# Antibody mutations against ribonuclease P protein component 2

The target is ribonuclease P protein component 2 from Candidatus Aenigmatarchaeota archaeon.

Target sequence: MREKKRYIVFRIHSEQPVPYHSLKSAIIDSLLEFLGENDFAKAKPRLIKNLCNGKEGFLQTSPKWVDPCKFALALVHQVADQKIIIQTIKVAGTIKSGKLALIANKKFP

Starting antibody Fv, numbered sequentially along each chain (H: marks heavy, L: light, and unprefixed residues are the target's): VH: EVQLVESGGGLVQPGGSLRLSCAASGFTISKYWMSWVRQAPGKGLEWVANIRHKRNRKYYLDSLKGRFTISRDNAKNSLYLQMNSLRAEDTAVYYCARAILPGDLALAPWGQGTLVTVSS VL: DIQMTQSPSSLSASVGDRVTITCRASQGVDDDLAWYQQKPGKAPKLLLYAIDDLESGVPSRFSGSGSGTDFTLTISSLQPEDFATYYCQQYPYFRLTFGQGTKVEIK

Predicted complex (target, then binder):
Amino acid sequence: MREKKRYIVFRIHSEQPVPYHSLKSAIIDSLLEFLGENDFAKAKPRLIKNLCNGKEGFLQTSPKWVDPCKFALALVHQVADQKIIIQTIKVAGTIKSGKLALIANKKFP
Amino acid sequence: EVQLVESGGGLVQPGGSLRLSCAASGFTISKYWMSWVRQAPGKGLEWVANIRHKRNRKYYLDSLKGRFTISRDNAKNSLYLQMNSLRAEDTAVYYCARAILPGDLALAPWGQGTLVTVSS
Amino acid sequence: DIQMTQSPSSLSASVGDRVTITCRASQGVDDDLAWYQQKPGKAPKLLLYAIDDLESGVPSRFSGSGSGTDFTLTISSLQPEDFATYYCQQYPYFRLTFGQGTKVEIK
Repeated sequence: MREKKRYIVFRIHSEQPVPYHSLKSAIIDSLLEFLGENDFAKAKPRLIKNLCNGKEGFLQTSPKWVDPCKFALALVHQVADQKIIIQTIKVAGTIKSGKLALIANKKFP
Repeated sequence: EVQLVESGGGLVQPGGSLRLSCAASGFTISKYWMSWVRQAPGKGLEWVANIRHKRNRKYYLDSLKGRFTISRDNAKNSLYLQMNSLRAEDTAVYYCARAILPGDLALAPWGQGTLVTVSS
Repeated sequence: DIQMTQSPSSLSASVGDRVTITCRASQGVDDDLAWYQQKPGKAPKLLLYAIDDLESGVPSRFSGSGSGTDFTLTISSLQPEDFATYYCQQYPYFRLTFGQGTKVEIK
């Protein structure tokens, strides 16, 4: 059976757009600290580079690990020497659905 | 200047042990993932082990797990590879390398390498 | 287990030629892909990371592209100093995996 995927769609609140590599470092560190190595390997979380623009992003994981990954994202409060807030906008089953949620959220926050 | 210098290579008999050292200068080793990569004569690059910058989490090539141990000493700003139960196929130049960013395991810089020869 | 397969294993080209080296992952697990250059008797040197980000001090004739499982290193105009073996690398689940290498020879 194919593994099902879920996308945690998020917005970053910060003074300046967050560089991708700094964001990835902070998110991966938080995931490892919160989940531990064994659960990280089960969750298989992956930040999708081409969908991260410094203000928004997508974290891919499996359905069972969505809530733990959301908590790990919420624990990230600083990246590249600036304070940030990562806000989950939607948990989507497809990238298309996630992109539509970001558009709708901009119009009606 | 950011620099890595390996040492501790040499000739060792099969079944023997050897400890490689990697002295880092120009940066703080505890802020980066660090890796060992080896290259057998005339062959390609093969990853050996890495160690996370936090909590000393360690990852190994599966075939080496149990025989090789990566470690670091933050006070000496140094990385180590303990190699036990050495075999002829472990003959290689061993490189120490730094991840370019805490979240990116692309490697720069690399040390000059130290040769390990396992032969009877 | 992710395997990285480079193509070709070797090539010969003239100074000024456009050279393309490909790297294929057995599955698309990570968008972060690095390219290295290694000259005989020397340690590898990082050229590109994160598919297409150029490492500091690397000439702009080097570029990267690709997505999913297929990635490409391009040298837009081969120079005499580009004689070397080139490796691709990913790090799925924090385990580094290298391609087998591509040797570039100048005619």

Every structure and binding outcome here is a prediction from a modeled interface, not a measurement.

## Round 1: D to S at position H:104

In the starting design, the first reference, H:D104 only grazes H21. Does predicted binding survive this mutation intact?

Result: No, it weakens, and the reference stays. Serine just brushes S25, while elsewhere L:D31 loses its salt bridge to R46. The faint contacts at H:104 do not explain the drop.

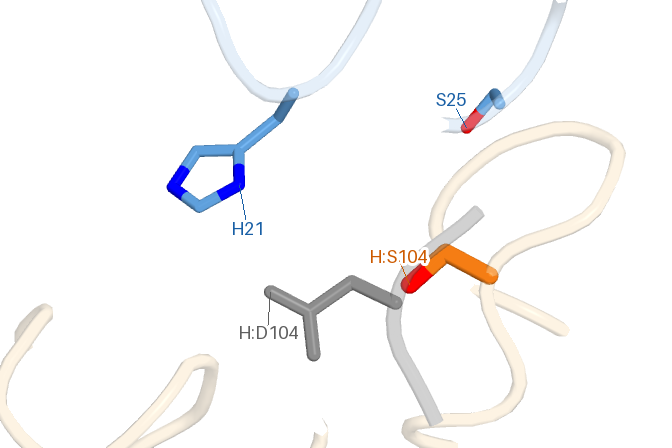
D to S at H:104 near H21 and S25, with the old side chain gray, the new one orange and target residues blue. The close-ups each come from a single predicted structure, whose polar contacts are dashed; a bond that most other predictions lack is treated as absent in the text.

## Round 2: R to I at position H:52, Y to N at position H:59

H:R52 forms salt bridges with D29 and E33 and rests against L32, while H:Y59 lies against E37. Is this variant a predicted gain, a loss or neutral?

Result: A large loss. The model cannot place the antibody reliably. Isoleucine offers the acidic residues neither charge nor hydrogen bonds, a plausible cause, though losing the H:59 ring may also matter.

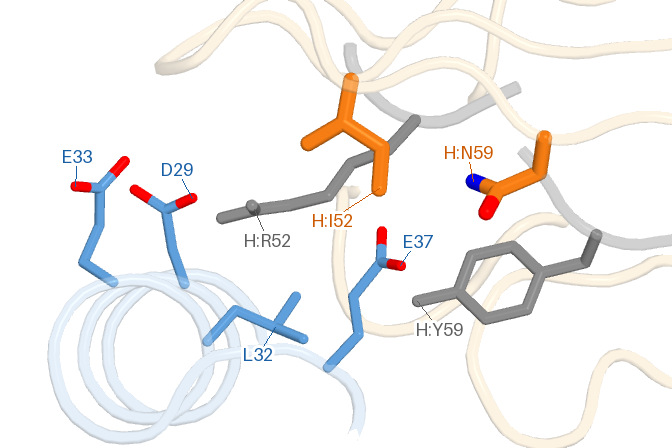
R to I at H:52 and Y to N at H:59, with D29, L32, E33 and E37.

## Round 3: R to Y at position H:52

The arginine that engages D29, L32 and E33 now changes alone. Is the variant predicted to bind more tightly than the reference?

Result: No, more weakly. Tyrosine only skims S25 and D29, and H:H53 loses its hydrogen bond to D29. Although H:R57 picks up E33, the ring in this setting seems not to repay the lost salt bridges.

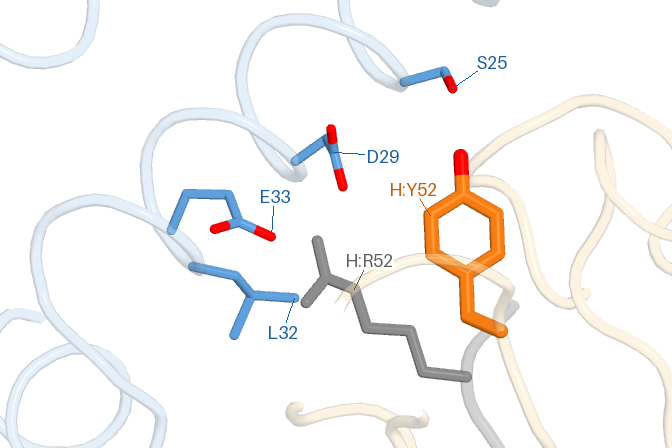
R to Y at H:52, with S25, D29, L32 and E33.

## Round 4: R to K at position H:52, P to L at position H:102

H:R52 pairs with D29 and E33 beside L32, and H:P102 brushes S25. Does predicted binding rise?

Result: No, it falls. Lysine keeps the L32 contact but forms neither salt bridge, and leucine still only brushes S25. Positive charge alone may not substitute for arginine's reach and forked tip.

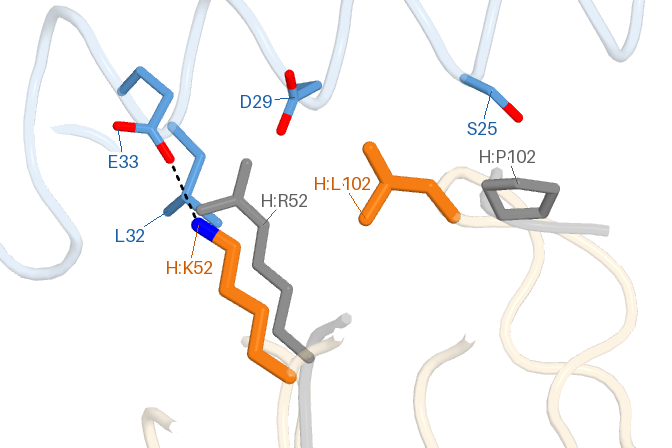
R to K at H:52 and P to L at H:102, with S25, D29, L32 and E33.

## Round 5: R to K at position H:57, G to S at position H:103, D to T at position L:53

H:R57 grazes E37, the H:G103 backbone hydrogen-bonds to S25, and L:D53 has a hydrogen bond to H21 and a salt bridge to K49. Is this a worse predicted binder than the reference?

Result: Yes, much worse. No dependable complex emerges. Crowding near S25 or removing the charge facing K49 could be responsible.

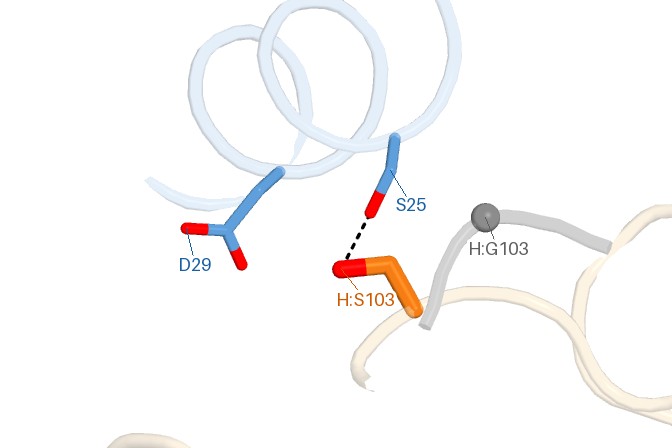
G to S at H:103, with S25 and D29.

## Round 6: D to Q at position L:53, Y to D at position L:91, F to Y at position L:94

L:D53 engages H21 and K49, L:Y91 hydrogen-bonds to K24, and L:F94 nestles against I28, L32 and F40. Does predicted binding come through intact?

Result: No, it weakens sharply, and the binding arrangement becomes uncertain. A hydroxyl may be unwelcome in the greasy patch around F40, but the other mutations also remove a charge and a ring.

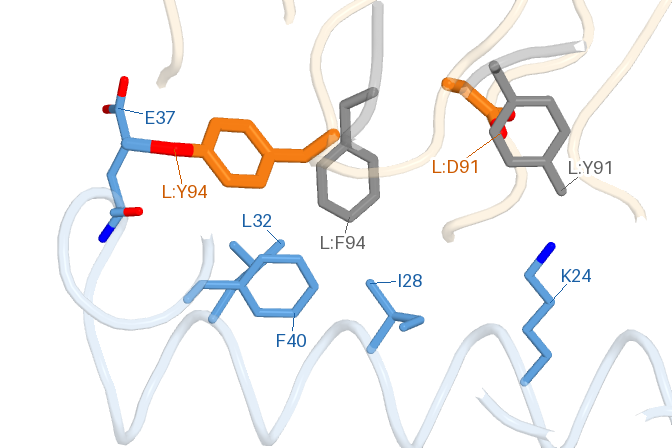
F to Y at L:94 and Y to D at L:91, with K24, I28, L32, E37 and F40.

## Round 7: R to Y at position H:52, D to L at position H:104, A to L at position L:50

H:R52 engages D29, L32 and E33, H:D104 grazes H21, and L:A50 touches K49 and makes a backbone hydrogen bond to it. Would you predict gain, loss or neutral?

Result: A large gain, and this becomes the reference. H:L104 settles against H21, K24 and S25, while L:L50 covers Y20, H21 and K24 and keeps the K49 bond. H:Y52 hydrogen-bonds to D29, including its backbone, and leans on L32. Since tyrosine alone hurt in round 3, nonpolar burial by the leucines is the likelier source of the gain, though neither is tested alone.

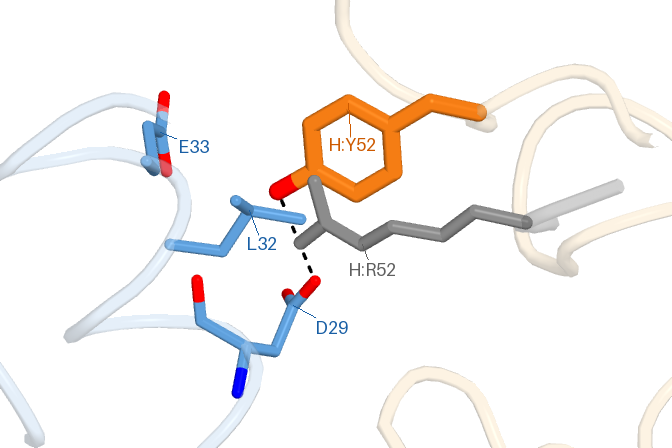
R to Y at H:52, with D29, L32 and E33.

## Round 8: H to K at position H:53, L to Y at position H:104

H:H53 hydrogen-bonds to D29, and H:L104 sits against H21, K24 and S25. Is binding predicted to be tighter than the reference's?

Result: No, far weaker. The model finds no convincing fit. Tyrosine may be too bulky for leucine's space, or lysine may disrupt the bond to D29.

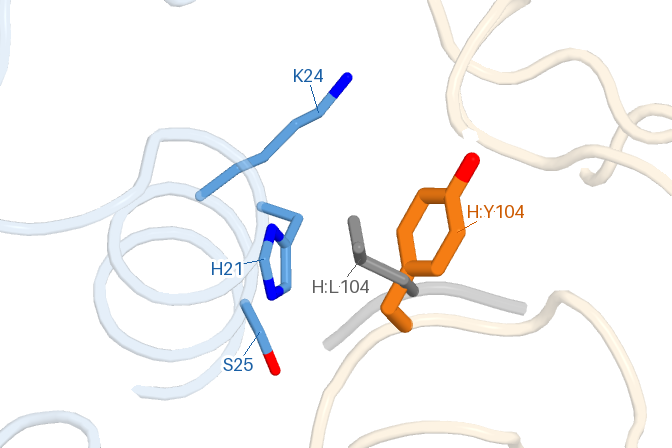
L to Y at H:104, with H21, K24 and S25.

## Round 9: R to Y at position H:57

In the current reference, H:R57 hydrogen-bonds to the L32 backbone. Determine whether predicted binding rises.

Result: Yes, it rises, and the mutation is carried forward. Tyrosine lies across L32, G36 and E37. Because G36 has no side chain, a flat ring can probably settle close here, a contact apparently worth more than the lost hydrogen bond.

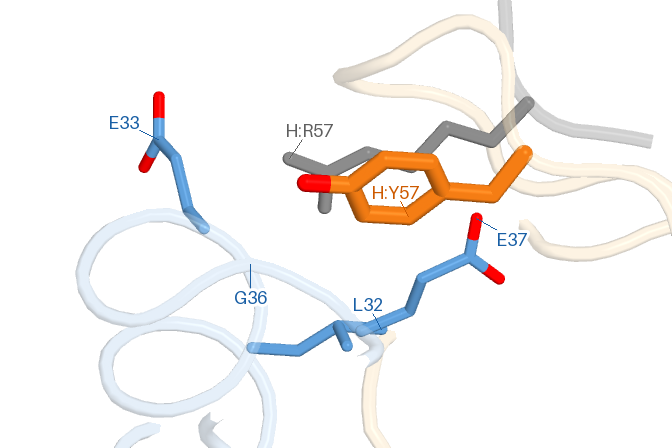
R to Y at H:57, with L32, E33, G36 and E37.

## Round 10: G to V at position H:103, D to E at position L:52

H:G103 bonds to S25 through its backbone, and L:D52 forms a salt bridge with K49. Is the variant predicted to bind worse than the reference?

Result: Yes, far worse. Glutamate keeps the salt bridge. Valine presses against S25, I28 and D29, but the backbone bond vanishes, and H:L101 and H:L104 lose contact with S25. The added bulk probably props the loop away from the target helix.

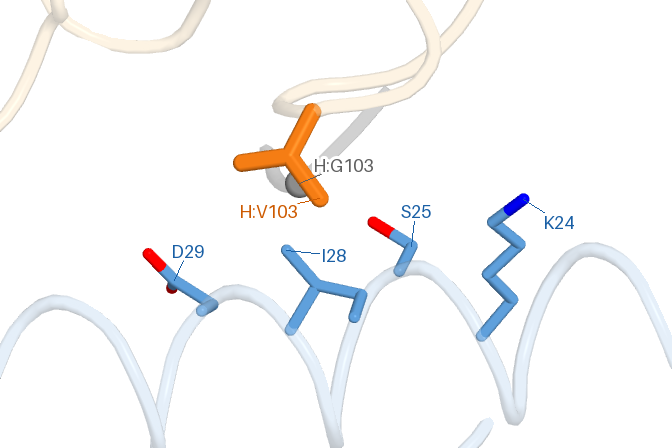
G to V at H:103, with K24, S25, I28 and D29.

## Round 11: P to K at position L:92, Y to S at position L:93

L:P92 and L:Y93 make only glancing contact with F40 and K44, respectively. Does predicted binding survive intact?

Result: Yes, and it improves, making this the reference. Lysine merely brushes P45, and serine has no stable partner. L:D30 and L:L50 even lose contact with K24, and L:F94 with I28, so the contacts do not explain the improvement.

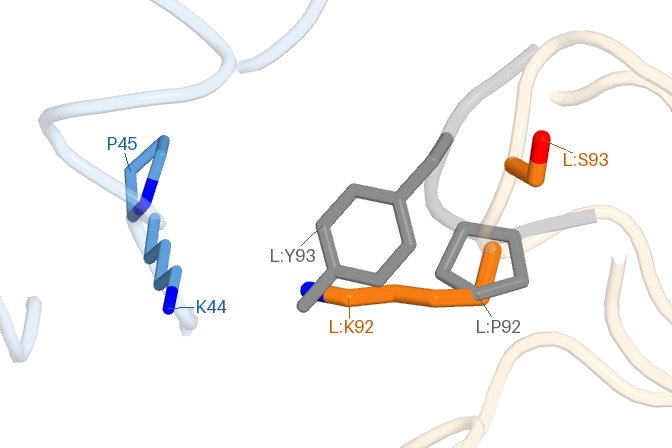
P to K at L:92 and Y to S at L:93, with K44 and P45.

## Round 12: G to L at position H:103, Y to T at position L:49

H:G103 makes its backbone bond to S25, and the framework residue L:Y49 skims H21. Label the predicted change as gain, loss or neutral.

Result: A large loss, with no trustworthy placement on the target. This again suggests little room at H:103, though the framework mutation could contribute.

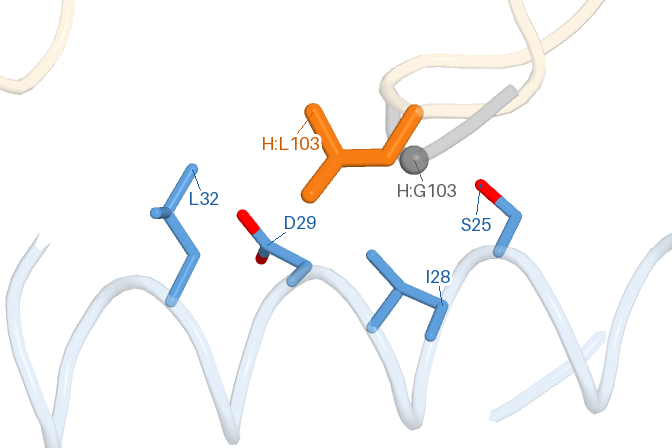
G to L at H:103, with S25, I28, D29 and L32.

## Round 13: Y to F at position H:59, P to N at position H:102, D to N at position L:53

H:Y59 lies against E37 and hydrogen-bonds to it, H:P102 grazes S25 and D29, and L:D53 pairs with K49. Does the model predict tighter binding than for the reference?

Result: No, weaker. Phenylalanine still touches E37 but lacks the hydroxyl to bond with it, and neutral L:N53 gives up the salt bridge. H:N102 takes over the backbone bond to S25 from H:G103. The lost polar pairings likely account for the drop.

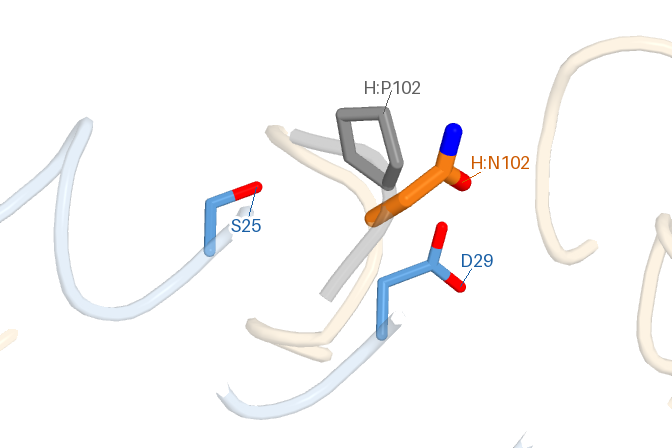
P to N at H:102, with S25 and D29.

## Round 14: Y to K at position H:59, L to E at position H:104, D to L at position L:31

H:Y59 bonds to E37, and H:L104 covers H21, K24 and S25. L:D31 touches and hydrogen-bonds to Y20 and forms a salt bridge with K24. Does predicted binding go up?

Result: No, it falls steeply, and the complex cannot be modeled with confidence. Burying a charge at H:104 is plausibly costly, as is removing the polar bonds of L:D31 or the ring at H:59.

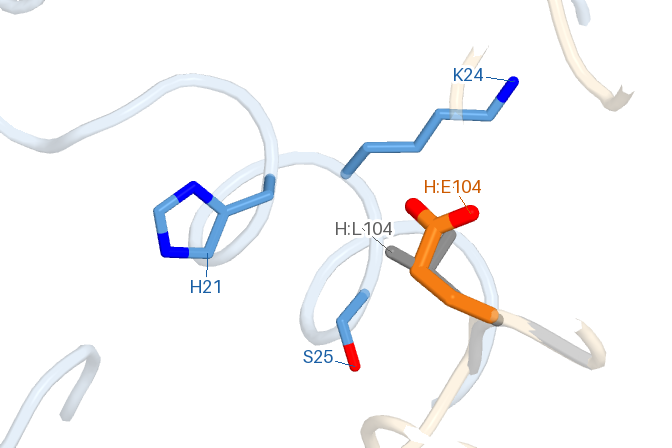
L to E at H:104, laid onto the reference's pose, with H21, K24 and S25.

## Round 15: Y to R at position H:52, D to P at position L:30

H:Y52 hydrogen-bonds to D29 and leans on L32, while L:D30 forms a salt bridge with R46. Is this a worse predicted binder than the reference?

Result: No, it is about the same, and the reference stays. Arginine regains its salt bridges to D29 and E33, while proline touches R46 without pairing charges. The effects may cancel, or both may be small.

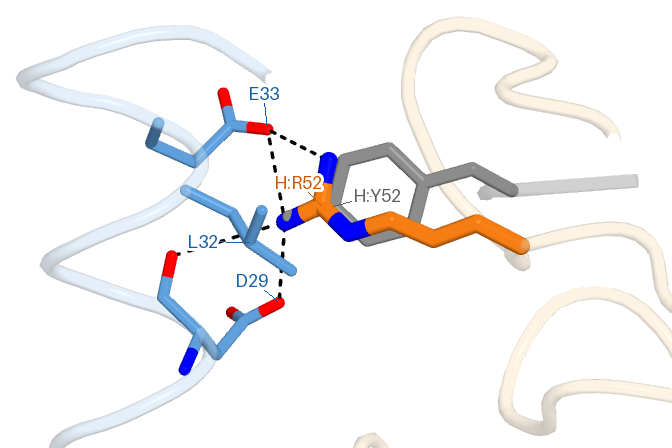
Y to R at H:52, with D29, L32 and E33.

## Round 16: Y to N at position H:52, Y to R at position H:57, L to G at position H:101

H:Y52 engages D29 and L32, H:Y57 spans L32, G36 and E37, and H:L101 rests on H21 and S25. Does predicted binding hold up?

Result: No, it weakens. Asparagine only grazes E33, and glycine S25. Arginine bonds to the L32 backbone but leaves G36 and E37 uncovered. Consistent with round 9, reduced surface contact is the likely cost.

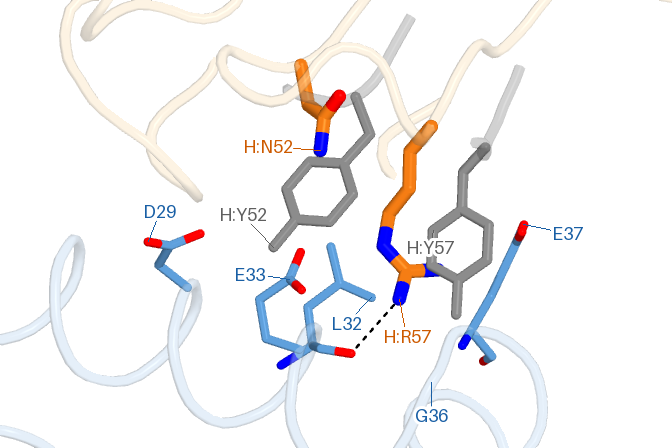
Y to R at H:57 and Y to N at H:52, with D29, L32, E33, G36 and E37.

## Round 17: Y to R at position H:52, L to A at position L:50

H:Y52 contacts D29 and L32, while L:L50 covers Y20 and H21 and bonds to K49 through the backbone. Is the prediction gain, loss or neutral?

Result: Neutral, so the reference stays. Arginine again pairs with D29 and E33, and alanine keeps only the K49 bond. Undoing these round 7 mutations costs little, which points indirectly to H:L104 as the main contributor there.

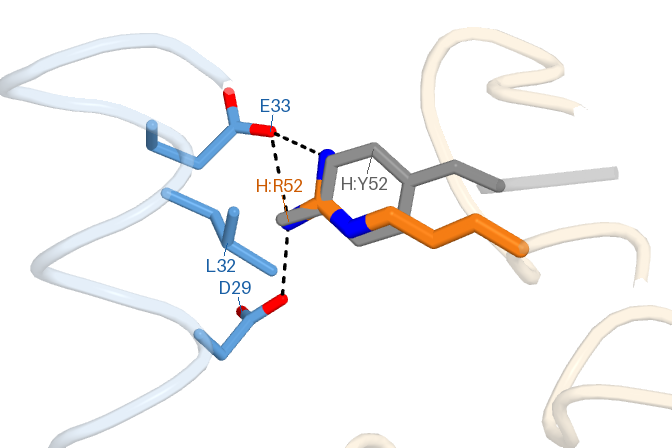
Y to R at H:52, with D29, L32 and E33.

## Round 18: L to F at position H:101, G to A at position H:103, L to Y at position L:50

H:L101 rests on H21 and S25, H:G103 bonds to S25, and L:L50 contacts Y20, H21 and K49. Is the variant expected to bind more tightly than the reference?

Result: No, far more weakly. Phenylalanine keeps only H21. Alanine touches S25 and I28, and tyrosine Y20, H21 and K24, but both positions lose their backbone bonds. Enlarging all three residues probably overfills a snug site.

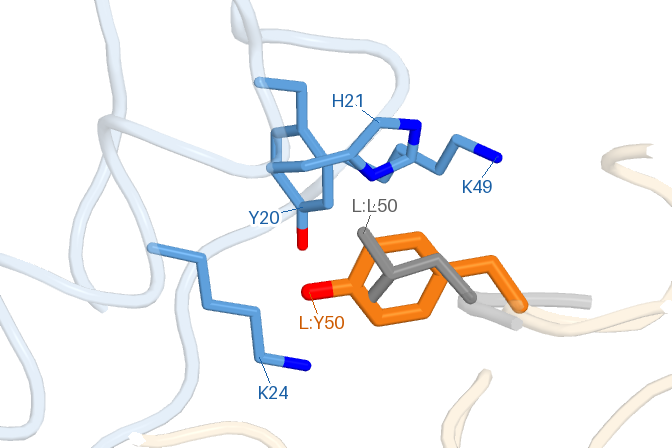
L to Y at L:50, with Y20, H21, K24 and K49.

## The final design and what the target wants

The best design comes from round 11 and is predicted, with a confidently modeled interface, to bind far better than the start. It carries H:Y52, H:Y57, H:L104, L:L50, L:K92 and L:S93.

Final sequence: VH: EVQLVESGGGLVQPGGSLRLSCAASGFTISKYWMSWVRQAPGKGLEWVANIYHKRNYKYYLDSLKGRFTISRDNAKNSLYLQMNSLRAEDTAVYYCARAILPGLLALAPWGQGTLVTVSS VL: DIQMTQSPSSLSASVGDRVTITCRASQGVDDDLAWYQQKPGKAPKLLLYLIDDLESGVPSRFSGSGSGTDFTLTISSLQPEDFATYYCQQYKSFRLTFGQGTKVEIK

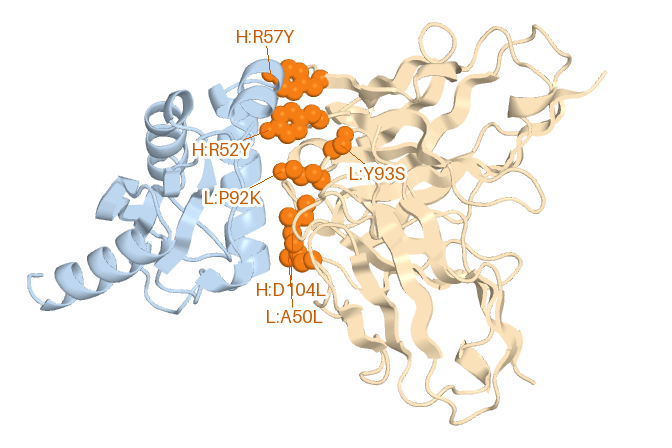
The whole final complex, with the target pale blue, the binder pale orange and the side chains that differ from the start as orange spheres.

Around H21, K24 and S25, the predictions favor medium-sized nonpolar side chains: leucine at H:104 and H:101, with leucine or alanine at L:50. They favor glycine at H:103, since every variant with a side chain there fares far worse, though always alongside other mutations.

Along D29 to E37, they favor arginine or a well-seated tyrosine at H:52, hydrogen bonds from H:H53 and H:Y59, and tyrosine at H:57, the only gain isolated to one mutation. L:F94 supplies a nonpolar ring for L32 and F40. The target's lysines call for acids, with L:D31 and L:D32 facing K24, and L:D52 and L:D53 facing K49.

The predictions argue against crowding the heavy-chain loop at S25, putting a polar or bulky aromatic residue at H:104, shortening H:52, or removing the charge at L:53.